A site built from helices, with leucine, isoleucine and valine lying among arginines and glutamates, poses a double chemical problem. A binder must cover the nonpolar surface closely while leaving the neighbouring charges either water or a partner. Here the site belongs to a MerR DNA binding domain-containing transcription regulator from Micromonosporaceae, and the binder is an 88-residue miniprotein that meets it mainly with a helix and several strands.

Target sequence: MTRRRVGEKIGRVSVAVDGDEWVAVRPEDFARLEACRRQVGASAARATRLEHEVRQARARLARIEAILAQAGPADCVCERLTAALRVSGAAPAVRSRRRS

Starting binder: SKVEEIVKEIASEFGGKPYMVKIKLPKGFSKENAEKIGKTLSKLLDAMQKEFNEKNPDDDSIALFAVLFTEEDGQYYFILPLFVKKNQ

Predicted structure:
Amino acid sequence: MTRRRVGEKIGRVSVAVDGDEWVAVRPEDFARLEACRRQVGASAARATRLEHEVRQARARLARIEAILAQAGPADCVCERLTAALRVSGAAPAVRSRRRS
Amino acid sequence: SKVEEIVKEIASEFGGKPYMVKIKLPKGFSKENAEKIGKTLSKLLDAMQKEFNEKNPDDDSIALFAVLFTEEDGQYYFILPLFVKKNQ
């Protein structure tokens, strides 16, 4: 089998389907995974936090799904997504910003 | 679908089971609009990953991706995998 190792050399994954080359790639994900591998054993406190983080991530993905399922081409979908998720470090919402 | 198979292959290398949300954009979206949404999703998922990394240094249990693609029906789809590595 000629399966390619994901992200090992350059830390990213590229996917092309039906001639489209649109992919979202986070270059450091897999390099970080290798660096952290030995930490997979967990204390009870870390296991509880992981369950919380997974629930939070799944809830955010469900919000994304709901927004996109109801969106029309004229909607301000990107601004709605950003506002709904409120992730620190994300691009700020500029919907009603005024500079005076 | 073919993209789902690729995601499963990546999950096997990550060592966990994939959870994914597959989203079919309604008809009428242009390529430009779909790509703009994809870029926004990528930034949001990267920010979510950074939040996790800051709270859990040296922990590789979670990885998030966004993949935009089309299928034969001419519509745009996203797959948003959430990879969760199982503890040993």
């Amino acid at each position: 089998m000629t399966r390619r190792r994901v992200g090992e050399k350059i830390g990213r994954v590229s996917v092309a389907v039906d001639g489209d080359e649109w992919v979202a790639v986070r270059p450091e994900d897999f390099a970080r995974l290798e660096a952290c591998r030995r930490q997979v054993g967990a204390s009870a406190a870390r296991a509880t936090r992981l369950e919380h983080e997974v629930r939070q991530a799944r809830a955010r993905l469900a919000r994304i799904e709901a927004i996109l399922a109801q969106a029309g081409p004229a909607d301000c979908v990107c601004e709605r997504l950003t506002a709904a998720l409120r992730v620190s470090g994300a691009a700020p919402a500029v919907r009603s910003r005024r500079r005076s | 679908s073919k993209v789902e198979e690729i995601v499963k292959e990546i999950a096997s290398e990550f060592g966990g089971k994939p959870y994914m949300v597959k989203i079919k954009l309604p008809k009428g979206f242009s390529k430009e609009n779909a790509e703009k949404i994809g870029k926004t999703l990528s930034k949001l998922l990267d920010a979510m990953q950074k939040e996790f990394n800051e709270k859990n240094p040296d922990d590789d249990s979670i990885a998030l991706f966004a993949v935009l693609f089309t299928e034969e029906d001419g519509q745009y789809y996203f797959i948003l995998p959430l990879f969760v590595k199982k503890n040993q």

Every structure and binding outcome here is computed, and none comes from measurement. Each step mutates the baseline, meaning the best design so far.

## Step 1: T40->W

The predicted interaction with the target suffers when T40->W is made in the binder's second helix. The threonine rests against target C78, whereas the tryptophan variant cannot be placed reliably on the target. The indole may be too large for this spot, though there is no dependable structure to show it.

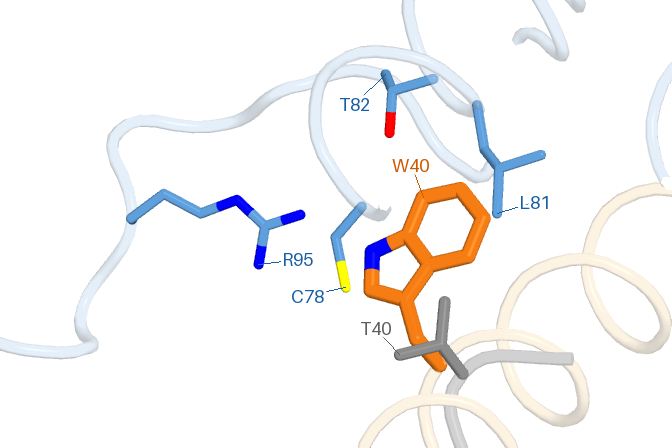
Binder mutation T40->W, with the old side chain gray, the new one orange, and target C78, L81, T82 and R95 blue. Throughout, dashed lines are the polar contacts of just the one model drawn; the text follows the consensus of the predictions, so the two can differ.

## Step 2: T40->S and E51->L

Calculations indicate that T40->S with E51->L, both in the second helix, disfavors complex formation. Serine removes a methyl group beside target C78, and leucine removes the charge that pairs with target R60. No trustworthy arrangement emerges, and the cost cannot be assigned to either mutation.

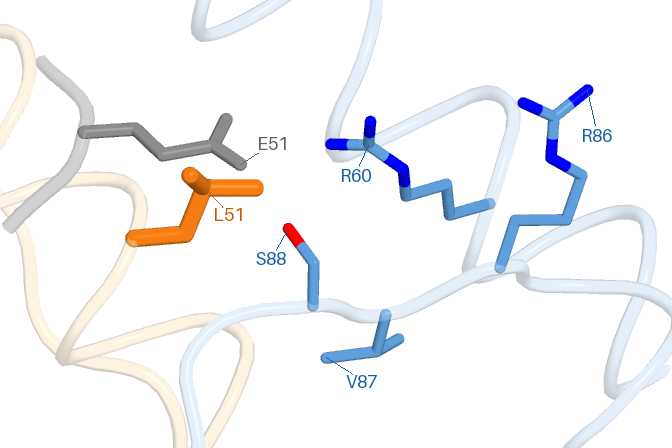
Binder mutation E51->L with target R60, R86, V87 and S88.

## Step 3: L41->Y

Carrying L41->Y, the binder is expected to bind far worse than the baseline. This leucine of the second helix nestles against target I64 and L81, and with tyrosine the model finds no convincing complex. A larger ring tipped with a hydroxyl probably suits this aliphatic patch poorly.

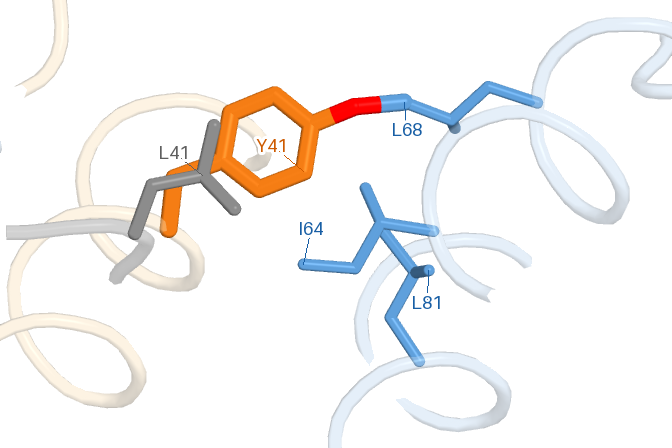
Binder mutation L41->Y with target I64, L68 and L81.

## Step 4: D58->E

The model suggests that the loop mutation D58->E leaves affinity about where it was. The aspartate only grazes target C36 and Q39, and the longer glutamate finds no lasting partner. The binder shifts, gaining contacts with target L33 and L50 while its F78 leaves target L68. The starting design remains the baseline.

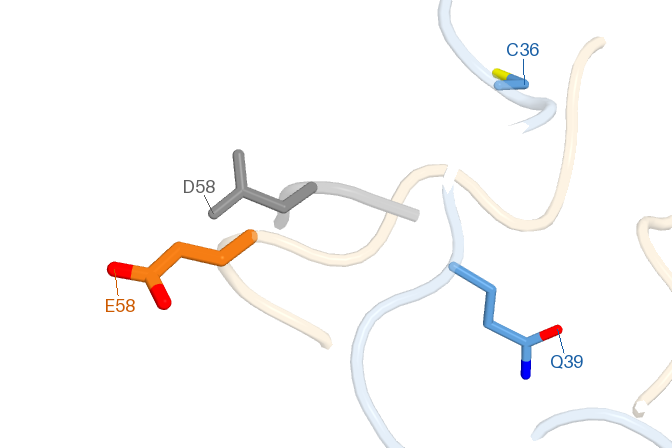
Binder mutation D58->E with target C36 and Q39.

## Step 5: P26->K

The modelled interaction benefits from P26->K, in the loop after the binder's first strand. Proline merely brushes target L68, A69 and A71, while lysine lies against target Q70 and hydrogen-bonds to its backbone. Proline cannot donate a hydrogen bond, so the gain may reflect a new donor or a freer loop as much as the charge. The binder also resettles, bringing its F52 onto target L50. This variant becomes the baseline.

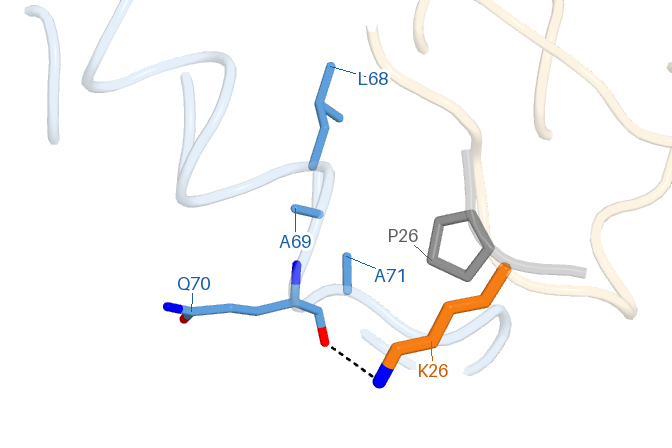
Binder mutation P26->K with target L68, A69, Q70 and A71.

## Step 6: F29->L

By calculation, F29->L in the same loop strongly disfavors complex formation. Phenylalanine spreads across the target loop at A71, G72 and P73, but leucine reaches only P73, and the binder moves. A flat ring plausibly covers the exposed backbone around a glycine better than a branched side chain can.

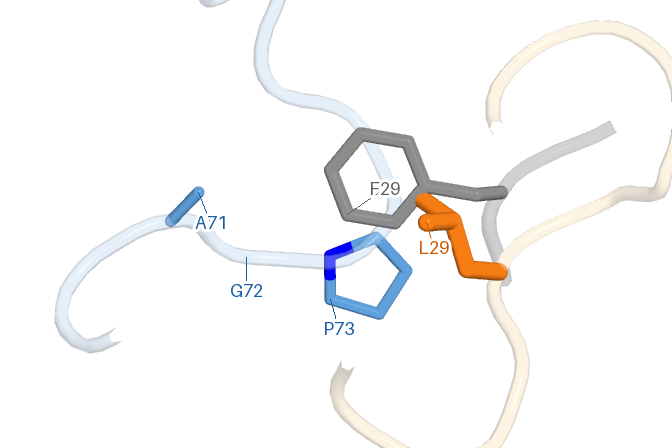
Binder mutation F29->L with target A71, G72 and P73.

## Step 7: F29->I and E32->D

With F29->I and E32->D, the binder is predicted to bind worse than the baseline. Isoleucine also retains only target P73, and in the shifted complex binder K26 loses its hold on target Q70. Binder position 32, in the second helix, makes no stable contact with either acid. Loss of the ring is therefore the likelier cause, although the pair does not isolate it.

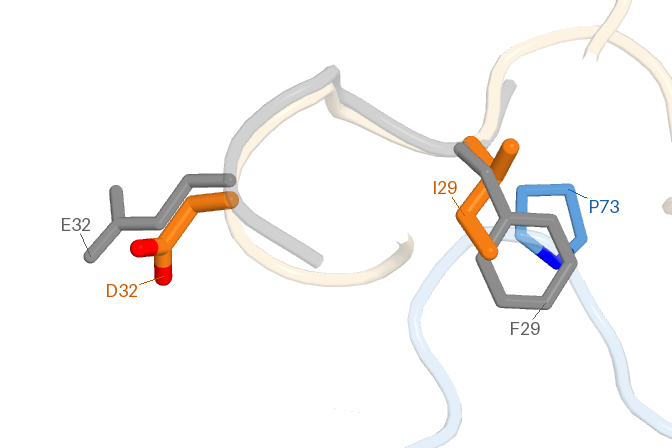
Binder mutations F29->I and E32->D with target P73, the old binder overlaid on the new pose.

## Step 8: A47->K

Modelled affinity is essentially unchanged by A47->K in the second helix. Alanine touches target V87 and A90, whereas lysine engages nothing steadily. As the binder shifts, its M48 leaves target V87, but its F52 and L82 gain target V54 and L61, perhaps in compensation. The mutation is not kept.

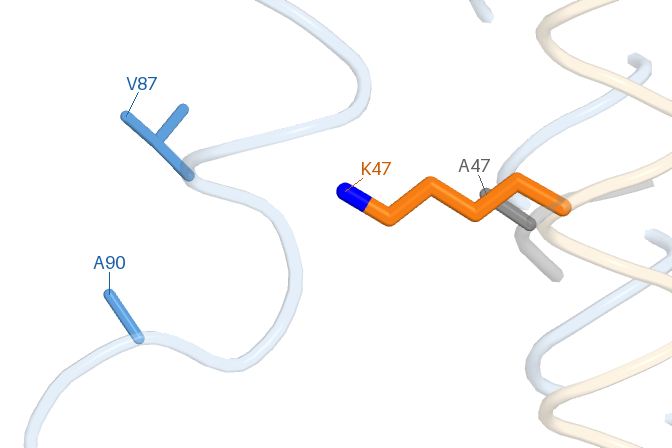
Binder mutation A47->K with target V87 and A90.

## Step 9: A47->M

The computed interaction is likewise unaffected by A47->M, and the baseline stands. Methionine, although nonpolar, also fails to settle on the target, and binder M48 again parts from target V87. Since a charged and a hydrophobic replacement fare alike, packing at this edge seems to contribute little.

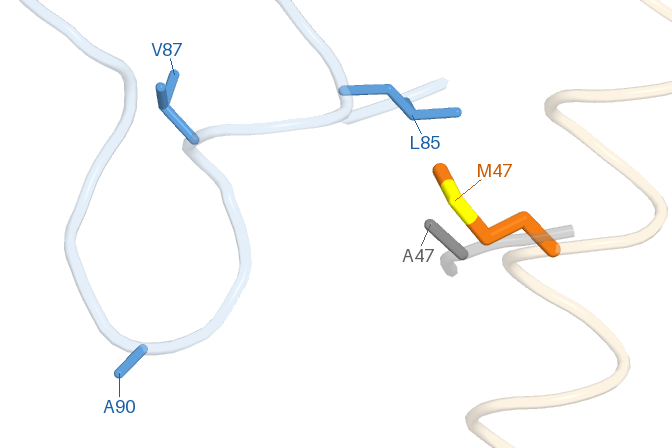
Binder mutation A47->M with target L85, V87 and A90.

## Step 10: F29->M

The calculations show F29->M disfavoring complex formation. Methionine keeps target P73 but gives up A71 and G72. The repositioned binder gains contacts with target D75 and L68 through its N33 and I37, yet its L25 leaves target L68 and its K26 loses the hydrogen bond to target Q70. Hydrophobic character alone apparently cannot replace the ring's shape.

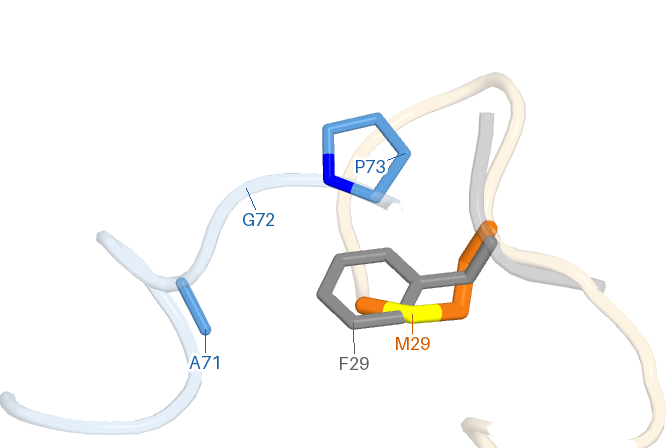
Binder mutation F29->M with target A71, G72 and P73, the old binder overlaid on the new pose.

## Step 11: L25->K

Bearing L25->K in that same loop, the binder is expected to bind far worse than the baseline. Leucine sits against target L68, a nonpolar partner that offers nothing to a charged amine, and lysine makes no persistent contact. The binder shifts, separating its K26 from target Q70 and its M48 from target V87. Binder L25 may thus help hold its whole loop in place.

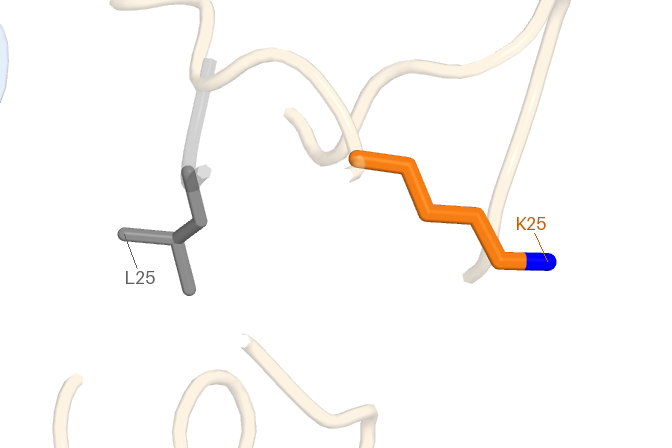
Binder mutation L25->K, the old binder overlaid on the new pose.

## Step 12: L44->F and E51->T

The model suggests that L44->F with E51->T, both in the second helix, leaves affinity near the baseline. Leucine contacts target L81, T82 and L85, and phenylalanine only L85. Threonine just skims target A90, giving up the glutamate's salt bridge to target R60 and its hydrogen bonding to target S88. Binder K55 also loses its salt bridge to target E53, while binder I37 gains target L68. The contacts do not explain why these losses cost so little. Neither mutation is kept.

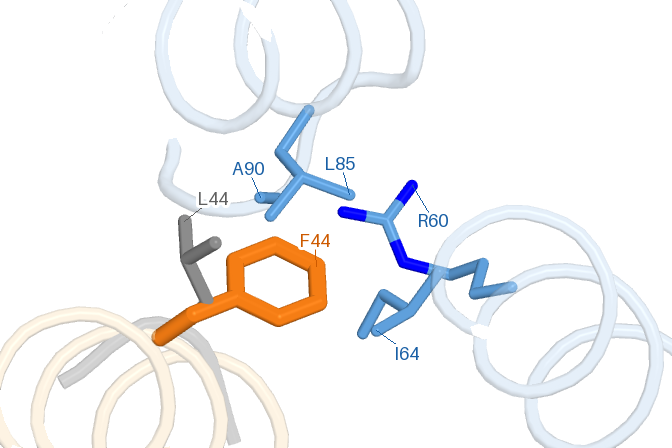
Binder mutation L44->F with target R60, I64, L85 and A90, the old binder overlaid on the new pose.

## Step 13: L44->V and L45->A

The predicted interaction suffers when L44->V and L45->A shorten adjacent side chains of the second helix. Valine keeps only target L85, and alanine loses a faint contact with target L61 and I64. Binder L41 also comes away from target I64. Phenylalanine at position 44 shed the same partners with no net penalty, so lost bulk or the change at position 45 may matter here, but the paired mutations leave this open.

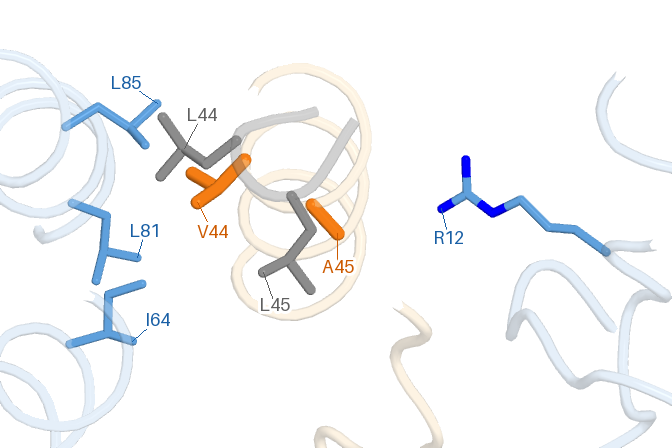
Binder mutations L44->V and L45->A with target R12, I64, L81 and L85, the old binder overlaid on the new pose.

## Step 14: N33->Q

Calculations indicate that N33->Q, early in the second helix, favors complex formation. Asparagine hardly reaches target P73, while glutamine hydrogen-bonds to its backbone, presumably because an extra methylene brings the amide within range. In the adjusted complex, binder F29 also meets target V77, and binder E51 slips off target V87. The mutation joins P26->K in the baseline.

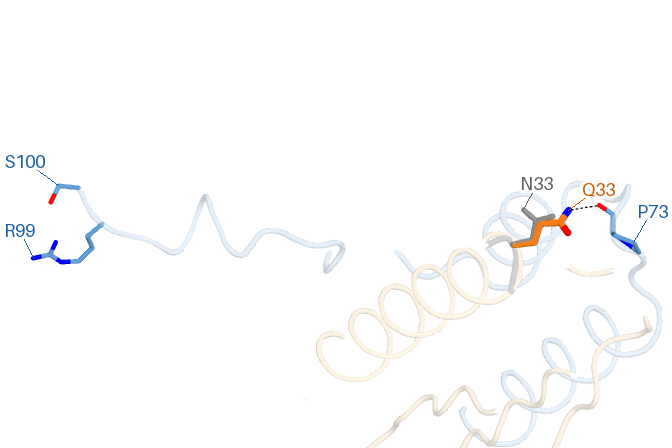
Binder mutation N33->Q with target P73, R99 and S100.

## Step 15: T40->H

Carrying T40->H, the binder is predicted to bind much like the baseline. Histidine preserves the contact with target C78, adds target L81, and hydrogen-bonds to target T82 and the C78 backbone. Binder M48 meanwhile leaves target A57. That loss, or the cost of stripping water from a polar ring, may cancel the gains. Threonine stays.

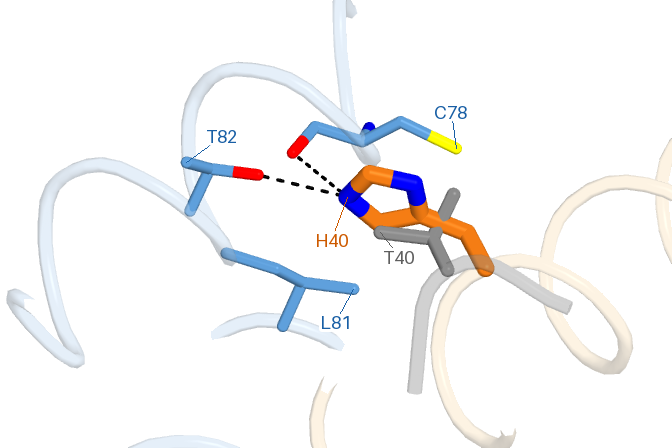
Binder mutation T40->H with target C78, L81 and T82.

## Step 16: K55->R and K86->R

The model puts affinity higher than before with K55->R, at the end of the second helix, and K86->R, in the terminal loop. In the current baseline, binder K55 only brushes target E53 and Q56, and binder K86 has no steady partner. Now binder R55 forms a salt bridge with target E53, and binder R86 with target E51. Binder N56 adds a hydrogen bond to target E53, while binder F52 leaves target L50. Arginine's reach and broad guanidinium group probably suit these carboxylates, though neither mutation can be credited alone. Both are kept.

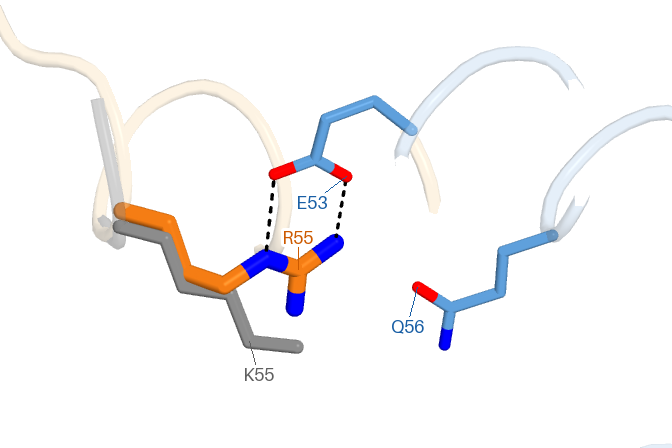
Binder mutation K55->R with target E53 and Q56.

## The resulting design

The best design combines P26->K, N33->Q, K55->R and K86->R. It is predicted to bind far better than the starting binder, and its interface is modelled with confidence.

Final binder: SKVEEIVKEIASEFGGKPYMVKIKLKKGFSKEQAEKIGKTLSKLLDAMQKEFNERNPDDDSIALFAVLFTEEDGQYYFILPLFVKRNQ

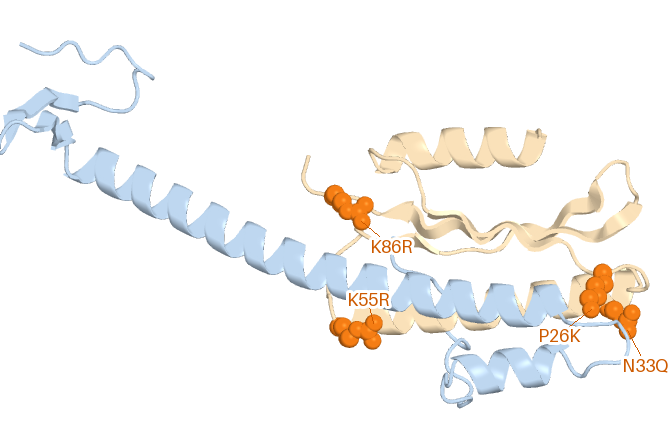
The whole final complex, with the target pale blue, the binder pale orange, and side chains that differ from the start as orange spheres.

## What this target asks of a binder

The predictions favor a nonpolar centre bordered by polar groups long enough to reach their partners. The clearest preferences are for binder L41 against target I64 and L81, binder L25 against target L68, and the aromatic ring of binder F29 across target A71 to P73. Binder Y19, V21, I23, I62, L80, L82 and V84 cover more of the long target helix, though no mutation tests them.

Around this centre, the predictions favor hydrogen-bond donors at binder positions 26 and 33, here lysine and glutamine, for the backbone of target Q70 and P73. They also favor arginines together at binder positions 55 and 86, facing target E53 and E51.

They disfavor a charged lysine at binder position 25, non-aromatic replacements at 29, tryptophan at 40, tyrosine at 41, serine at 40 combined with leucine at 51, and shortening 44 and 45 together. Longer side chains at 47 and 58 are tolerated without benefit, and histidine at 40 shows that a richer set of contacts need not raise predicted affinity.